# Substitutions in a minibinder against a peptidoglycan recognition protein

The target was a protein of the peptidoglycan recognition protein family from Bacillota, or possibly one domain of it. Its site consisted mostly of loops, with contributions from helices and strands, and mixed charged and polar side chains with nonpolar ones.

Target sequence: MLKQQLINSSKYDVKCPYEMNPEGICIHNTANDASAQNERDNVNREDNNAEVSFHIAIDDIESIQLIPFNRNTWHAGDGGSGQGNRRYISIEICYSKSGGDRLNKVEAMAARVAAKLLKDYGWGIDKVKAHRDFSNKNCPHRTDMNNLKQMIQSKLNG

Starting sequence of the 92-residue binder: DVEAGIKDFFNRNNLDLDLLDKLENGTGEHTEEQVRRFRKLLARARRAIAAAQRASRRSGGSSSVSSVRAAEAPLKAAYRDLANFLSKLVYQ

A model of the two together, with the target as the first chain:
Amino acid sequence: MLKQQLINSSKYDVKCPYEMNPEGICIHNTANDASAQNERDNVNREDNNAEVSFHIAIDDIESIQLIPFNRNTWHAGDGGSGQGNRRYISIEICYSKSGGDRLNKVEAMAARVAAKLLKDYGWGIDKVKAHRDFSNKNCPHRTDMNNLKQMIQSKLNG
Amino acid sequence: DVEAGIKDFFNRNNLDLDLLDKLENGTGEHTEEQVRRFRKLLARARRAIAAAQRASRRSGGSSSVSSVRAAEAPLKAAYRDLANFLSKLVYQ
Repeated sequence: MLKQQLINSSKYDVKCPYEMNPEGICIHNTANDASAQNERDNVNREDNNAEVSFHIAIDDIESIQLIPFNRNTWHAGDGGSGQGNRRYISIEICYSKSGGDRLNKVEAMAARVAAKLLKDYGWGIDKVKAHRDFSNKNCPHRTDMNNLKQMIQSKLNG
Repeated sequence: DVEAGIKDFFNRNNLDLDLLDKLENGTGEHTEEQVRRFRKLLARARRAIAAAQRASRRSGGSSSVSSVRAAEAPLKAAYRDLANFLSKLVYQ
């Protein structure tokens, strides 16, 4: 279940300043063990003025949308006009430092959320990308994109 | 002290202390330029924390409010620049 807990609109000029018509989904690992709530709260923190943001954080108990899908986020490392930053809904998979059973549960949740988004937008699996598709970074570093895409495709077929 | 301030900064930003160790020592997968930039930003943050701590100790009386405020702006700037660098390095 995708829960909306949007950041304060006062943060939009820094965290999501541009309108966006989404073209797909971009998958990330956080590379830390903060919860989805902690990831959302950190982006919303008054003194956090970093140009880093994402639409959805997912952990093993919940999925949180923190930025509207009609606004960009700063997630792909491809600059102010980058295709990833300006056109892709960004999902952060939490608990991706420690891995193990918890990460497996998070990845299953991420597959459900991604499948729902693909259905809502009329997209196929070809619209699921990784951070590394947009810039030179090993991200996601633990999540196997082929395995994740197979899980997403299975949920599209069911 | 200063190192406690740095650890608090990393925790608040969901950043691992492993990252601090690797960047400070140049033992991670980071470029020489990233390590040099980090070391400059870290040193600036350490100096700003130390200055803010000195200002706070001197303000034990009420006469140093302007001195505490003067130390706050450089600290906020140092933290902002360090957070921006590290967040982009980790998330982007």

All structures and binding effects described here were computed, and none was measured experimentally.

The starting binder met the target through two regions. Binder residues 12 to 18, spanning helices 1 and 2, lay against target residues including N42, R45, D47 and K97. Helix 4 and the C-terminus reached target E39, V52, F54, K137 and their neighbours. Each mutant was made from, and compared with, the best design so far, called the working design.

## 1. R12Y

The binder with R12Y was predicted to bind more avidly than the starting design. In helix 1, R12 had formed a salt bridge with target D47 and a backbone hydrogen bond to target R45, but its positive charge sat near that of R45. Y12 lay against both residues and hydrogen-bonded to each. The tyrosine probably relieved repulsion while adding a broad contact surface, and it was carried forward.

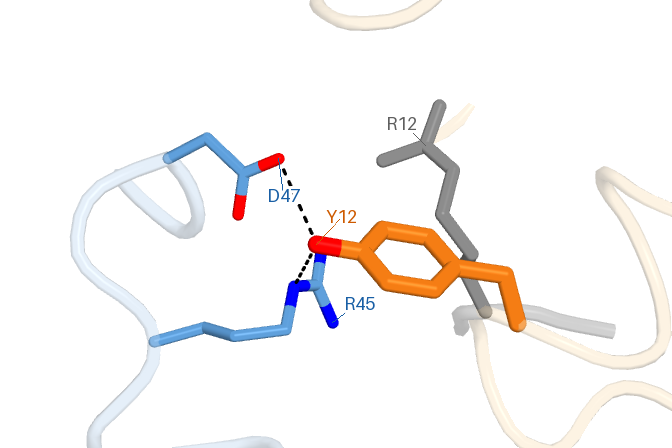
R12Y beside target R45 and D47, with the old side chain gray, the new one orange and target residues blue. Throughout, dashed lines are the polar contacts of just the one model drawn; only those that persist from model to model count as bonds in the text.

## 2. N14L

With N14L, predicted binding deteriorated. N14, in the loop after helix 1, had touched target A34 and N42 and hydrogen-bonded to the backbone of target N38. A leucine side chain cannot make that bond, but the mutant could not be placed reliably on the target, so the cause remained uncertain. The working design was unchanged.

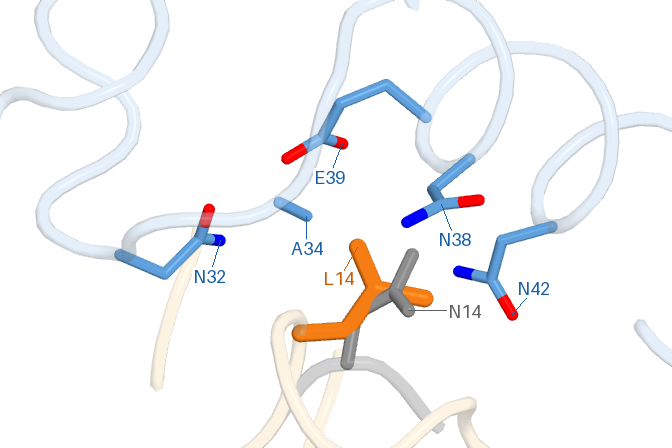
N14L with target N32, A34, N38, E39 and N42.

## 3. Y12E

For the Y12E mutant, computed binding was weaker than that of the working design. No dependable bound arrangement emerged. Glutamate removed the ring that had rested on target R45 and D47, and any attraction to R45 may have been offset by repulsion from D47. Y12 was retained.

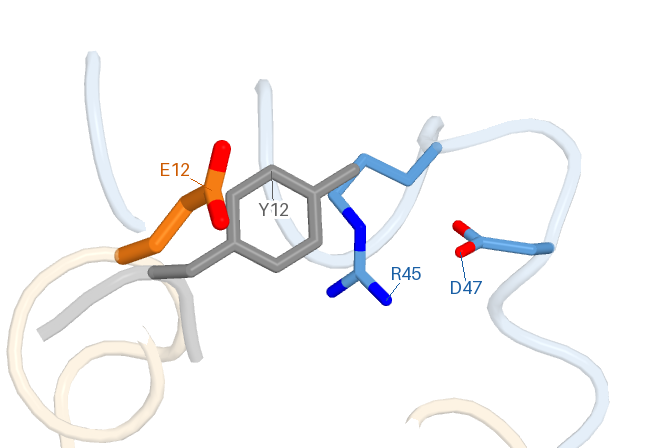
Y12E with target R45 and D47.

## 4. Y12Q

The binder with Y12Q was expected to bind less avidly than the working design, and was set aside. Its position on the target was also uncertain. Glutamine is neutral and can form hydrogen bonds, so these properties alone seemed insufficient to replace tyrosine beside target R45 and D47.

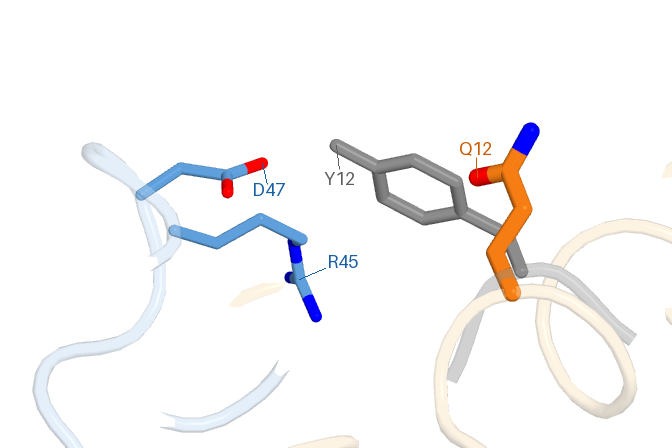
Y12Q with target R45 and D47.

## 5. Y12L

With Y12L, modelled binding declined. Leucine only grazed target N42 and R45, and lacked the hydrogen bonds and close contact that tyrosine had with R45 and D47. Nonpolar bulk alone apparently did not suit this charged pair, and Y12 stayed.

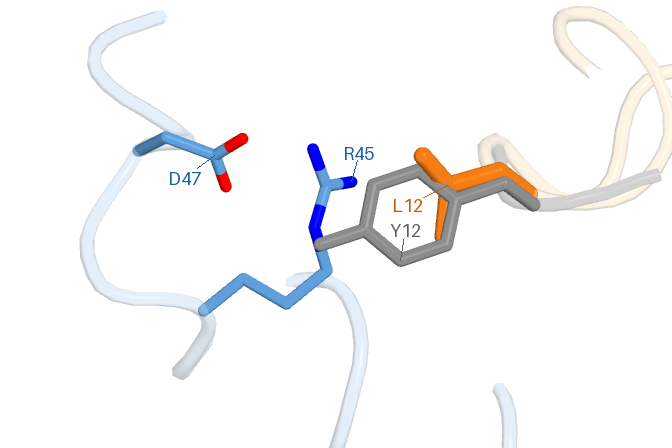
Y12L with target R45 and D47.

## 6. S87F

For the S87F mutant, predicted binding was stronger than that of the working design. The small serine in helix 4 had scarcely reached target A50 and V52, whereas phenylalanine settled against both and against target N48. The ring probably covered a partly nonpolar patch that serine had left open. S87F joined R12Y in the working design.

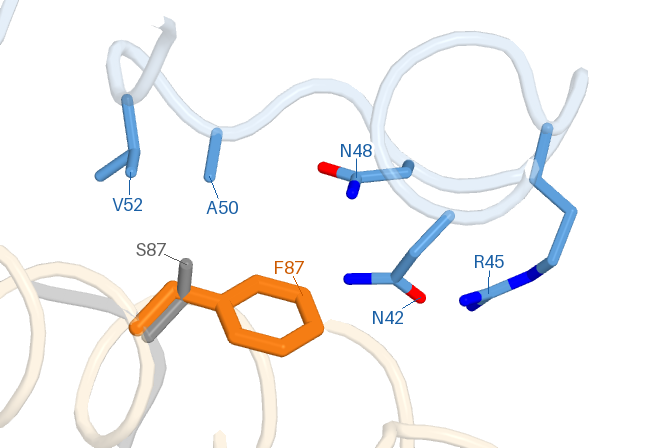
S87F with target N42, R45, N48, A50 and V52.

## 7. R54A

The binder with R54A was predicted to bind about as avidly as the working design. Neither arginine nor alanine at this helix 3 position made lasting contact with the target, consistent with the neutral result. The substitution was not kept.

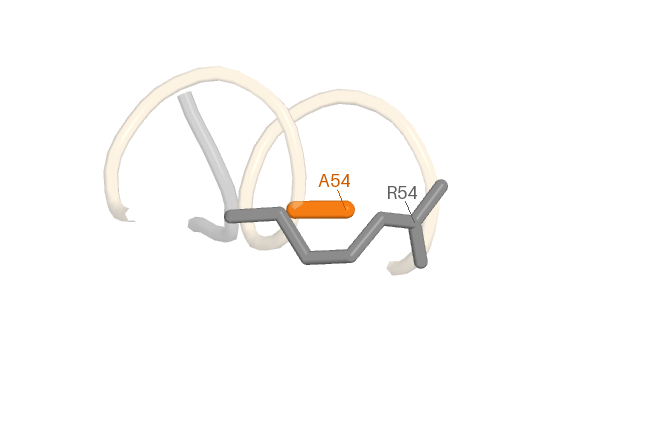
R54A, with no target residue near enough to be drawn.

## 8. V35R

With V35R, computed binding held roughly steady. This position, also in helix 3, had no persistent target contact before or after, so the added charge apparently found no partner there. V35 was retained.

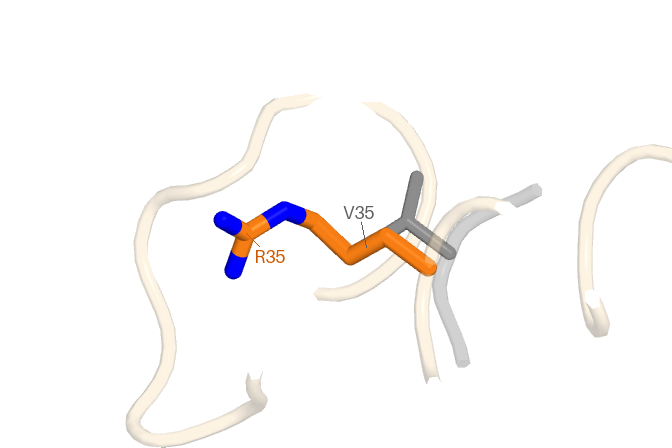
V35R, with no target residue within drawing range.

## 9. A4D/N14L/V65S/V90Q

For the A4D/N14L/V65S/V90Q mutant, modelled binding was stronger than that of the working design. Binder positions 4, in helix 1, and 65, in a loop, made no sustained target contact in either form. Position 90, in helix 4, kept its backbone hydrogen bond to target K137.

The visible changes centred on binder position 14. Leucine gave up the hydrogen bond to the backbone of target N38, kept its own backbone bond to target N32, and extended its contact from A34 to N38, E39 and N42. Binder N13 also gained a backbone hydrogen bond to target N42.

This closer fit may have helped, but N14L alone had fared worse in an earlier working design that lacked F87. Its effect might therefore depend on context, and the gain could not be assigned to any one substitution. All four were carried forward.

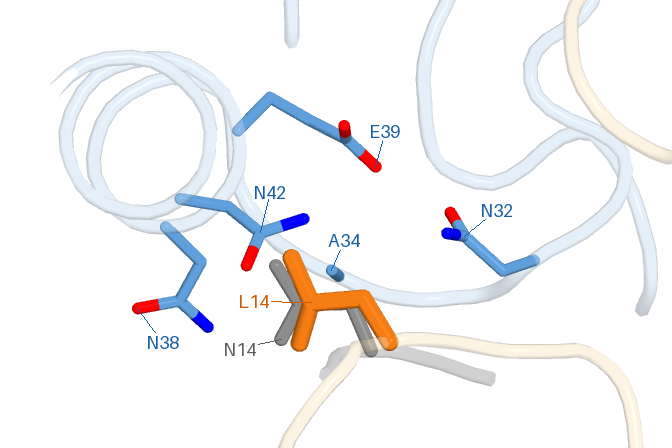
N14L with target N32, A34, N38, E39 and N42.

## 10. K40E/N84H/F87M/Q90L

The binder with K40E/N84H/F87M/Q90L was expected to bind far less avidly than the working design. Position 40, in helix 3, remained without steady target contact, and L90 preserved the backbone bond to target K137. In helix 4, H84 still touched target A50 and added contact with N49 and hydrogen bonds to the backbones of D47 and N49. M87 held on to target V52 but lost N48 and A50.

Contacts in helix 1 also shifted. Binder D8 gained a backbone hydrogen bond to target R45, and binder F9 and N11 met target D47 and N38, respectively. Meanwhile, Y12 lost its hydrogen bonds to R45 and D47 and no longer rested against R45. The losses at positions 12 and 87 plausibly outweighed the new contacts, although no single substitution could be blamed. None was kept.

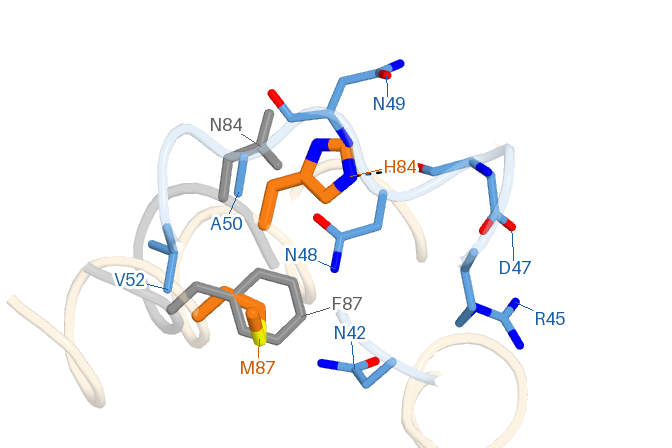
F87M and N84H with target N42, R45, D47, N48, N49, A50 and V52.

## 11. Y91R

With Y91R, predicted binding deteriorated. Y91, in helix 4, had nestled among target T30, E39, V52 and F54 while hydrogen-bonding to N32 and E39. Arginine formed salt bridges with target E39 and E92 but fitted closely only against V52. Binder Q92 gained contact with target G77, while losing V52 and its backbone bond to H131. Charge pairing apparently did not compensate for the fit of the aromatic ring, and Y91 was retained.

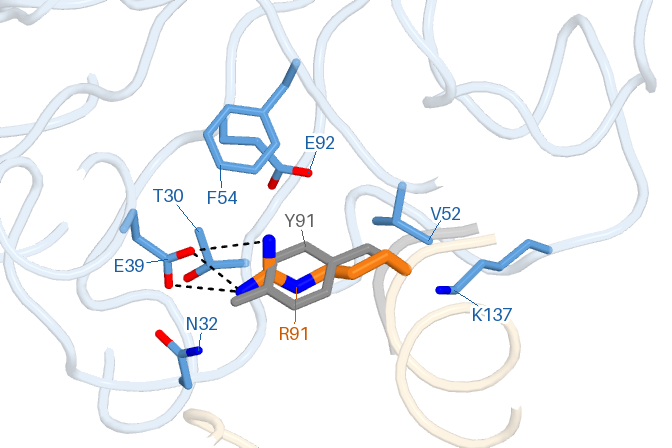
Y91R with target T30, N32, E39, V52, F54, E92 and K137.

## 12. L15F

For the L15F mutant, computed binding was about on par with that of the working design. Although its neighbours in the binder loop touched the target, residue 15 did not do so consistently with either side chain. The ring offered no evident benefit, and L15 stayed.

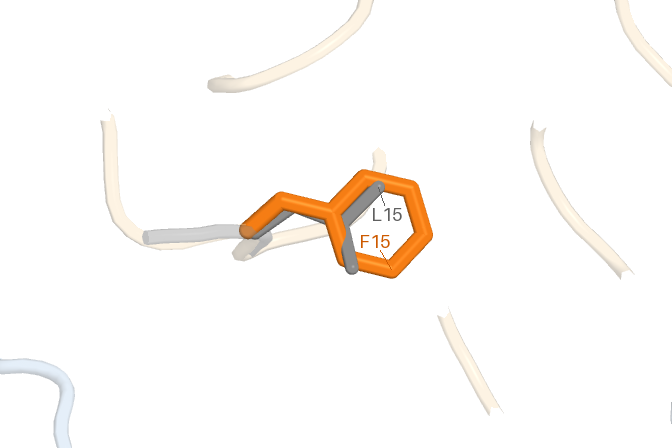
L15F, with no target residue close enough to be shown.

## 13. L14T

The binder with L14T was predicted to bind less avidly than the working design. Threonine kept the backbone bond to target N32 and contact with E39 and N42, but no longer reached A34 or N38. Binder Y12 also lost its hydrogen bonds to target R45 and D47, and binder N13 its backbone bond to N42. In this background, the longer leucine seemed to help seat the whole segment, and it was retained.

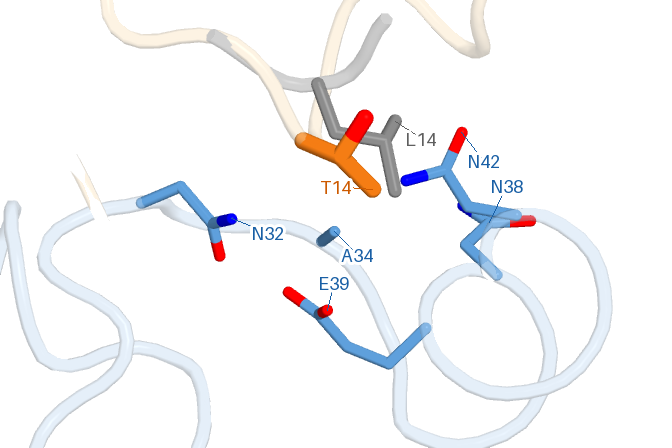
L14T with target N32, A34, N38, E39 and N42.

## 14. Y12R

With Y12R, which restored the starting residue, modelled binding declined. Arginine merely brushed target N42, and the interactions of tyrosine with R45 and D47 were gone. Repulsion from R45 may have contributed, in line with the first mutant. Y12 was kept.

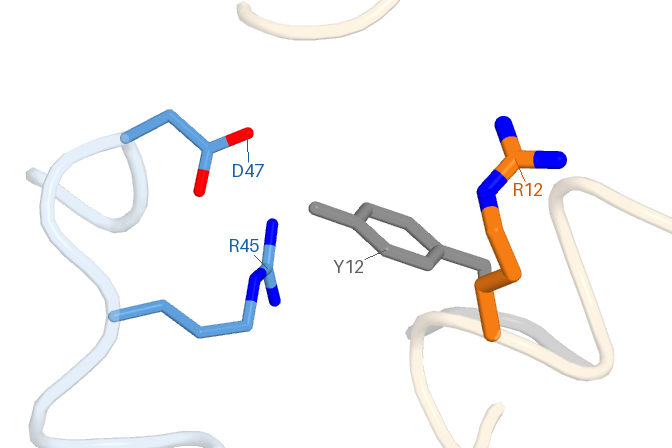
Y12R with target R45 and D47.

## 15. F87N

For the F87N mutant, predicted binding was weaker than that of the working design. Asparagine touched target A50 but not N48 or V52. Backbone hydrogen bonds from binder N13 to target N42 and from binder L89 to target K137 also disappeared. Like serine, asparagine was probably too small and polar for this patch, and F87 stayed.

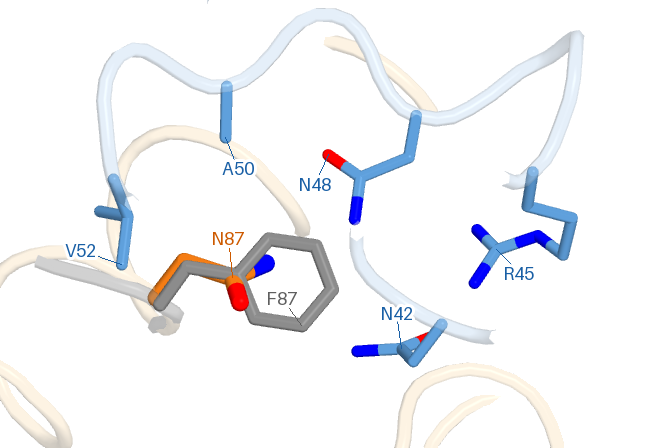
F87N with target N42, R45, N48, A50 and V52.

## 16. Y91D

The binder with Y91D was expected to bind far less avidly than the working design, and was discarded. Its contacts could not be modelled with confidence. Aspartate removed the ring that had lain against target V52 and F54, and would presumably bring negative charge toward target E39 and E92. This might explain why it fared so poorly.

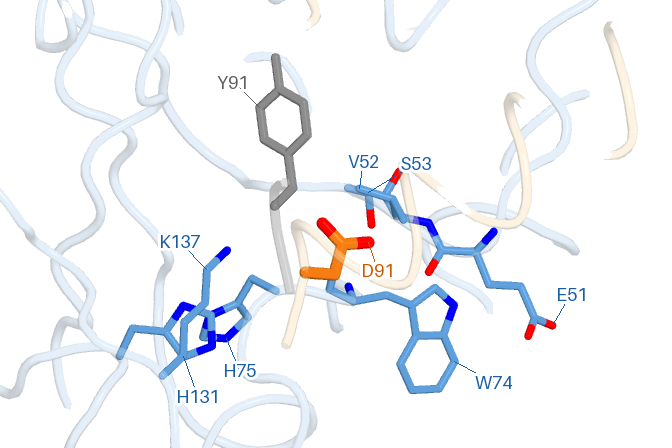
Y91D laid onto the pose of the earlier design, with target E51, V52, S53, W74, H75, H131 and K137.

## Final design and target preferences

The best design overall was mutant 9, which carried A4D/R12Y/N14L/V65S/S87F/V90Q relative to the start. Its predicted binding was far better than that of the starting design, and its interface was modelled with confidence.

Final sequence: DVEDGIKDFFNYNLLDLDLLDKLENGTGEHTEEQVRRFRKLLARARRAIAAAQRASRRSGGSSSSSSVRAAEAPLKAAYRDLANFLFKLQYQ

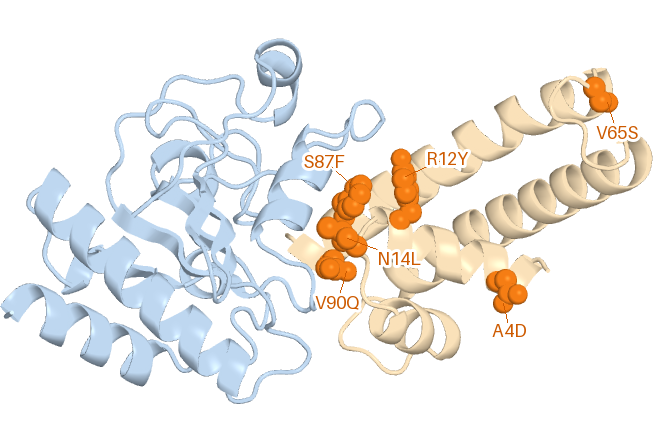
The whole final complex, with the target pale blue, the binder pale orange and side chains that differ from the start as orange spheres.

The predictions favored aromatic side chains at three binder positions. Tyrosine at 12 combined a ring with hydrogen bonding against target R45 and D47. Phenylalanine at 87 covered target N48, A50 and V52. Tyrosine at 91 fitted against target T30, V52 and F54 while bonding to N32 and E39. At position 14, leucine was preferred to threonine in the final background, although it had not helped when first introduced alone.

Polar contacts surrounded these positions, though their importance was not tested separately. Binder D16 and D18 paired with target K97, binder N13 bonded to target N42 and R45, the backbone of binder residues 89 and 90 engaged target K137, and binder Q92 bonded to target E51, W74 and H131.

Single substitutions at the noncontacting positions 15, 35 and 54 made little predicted difference. The predictions disfavored arginine, glutamate, glutamine or leucine at 12, small polar residues at 87, and either charge at 91, even where new salt bridges formed.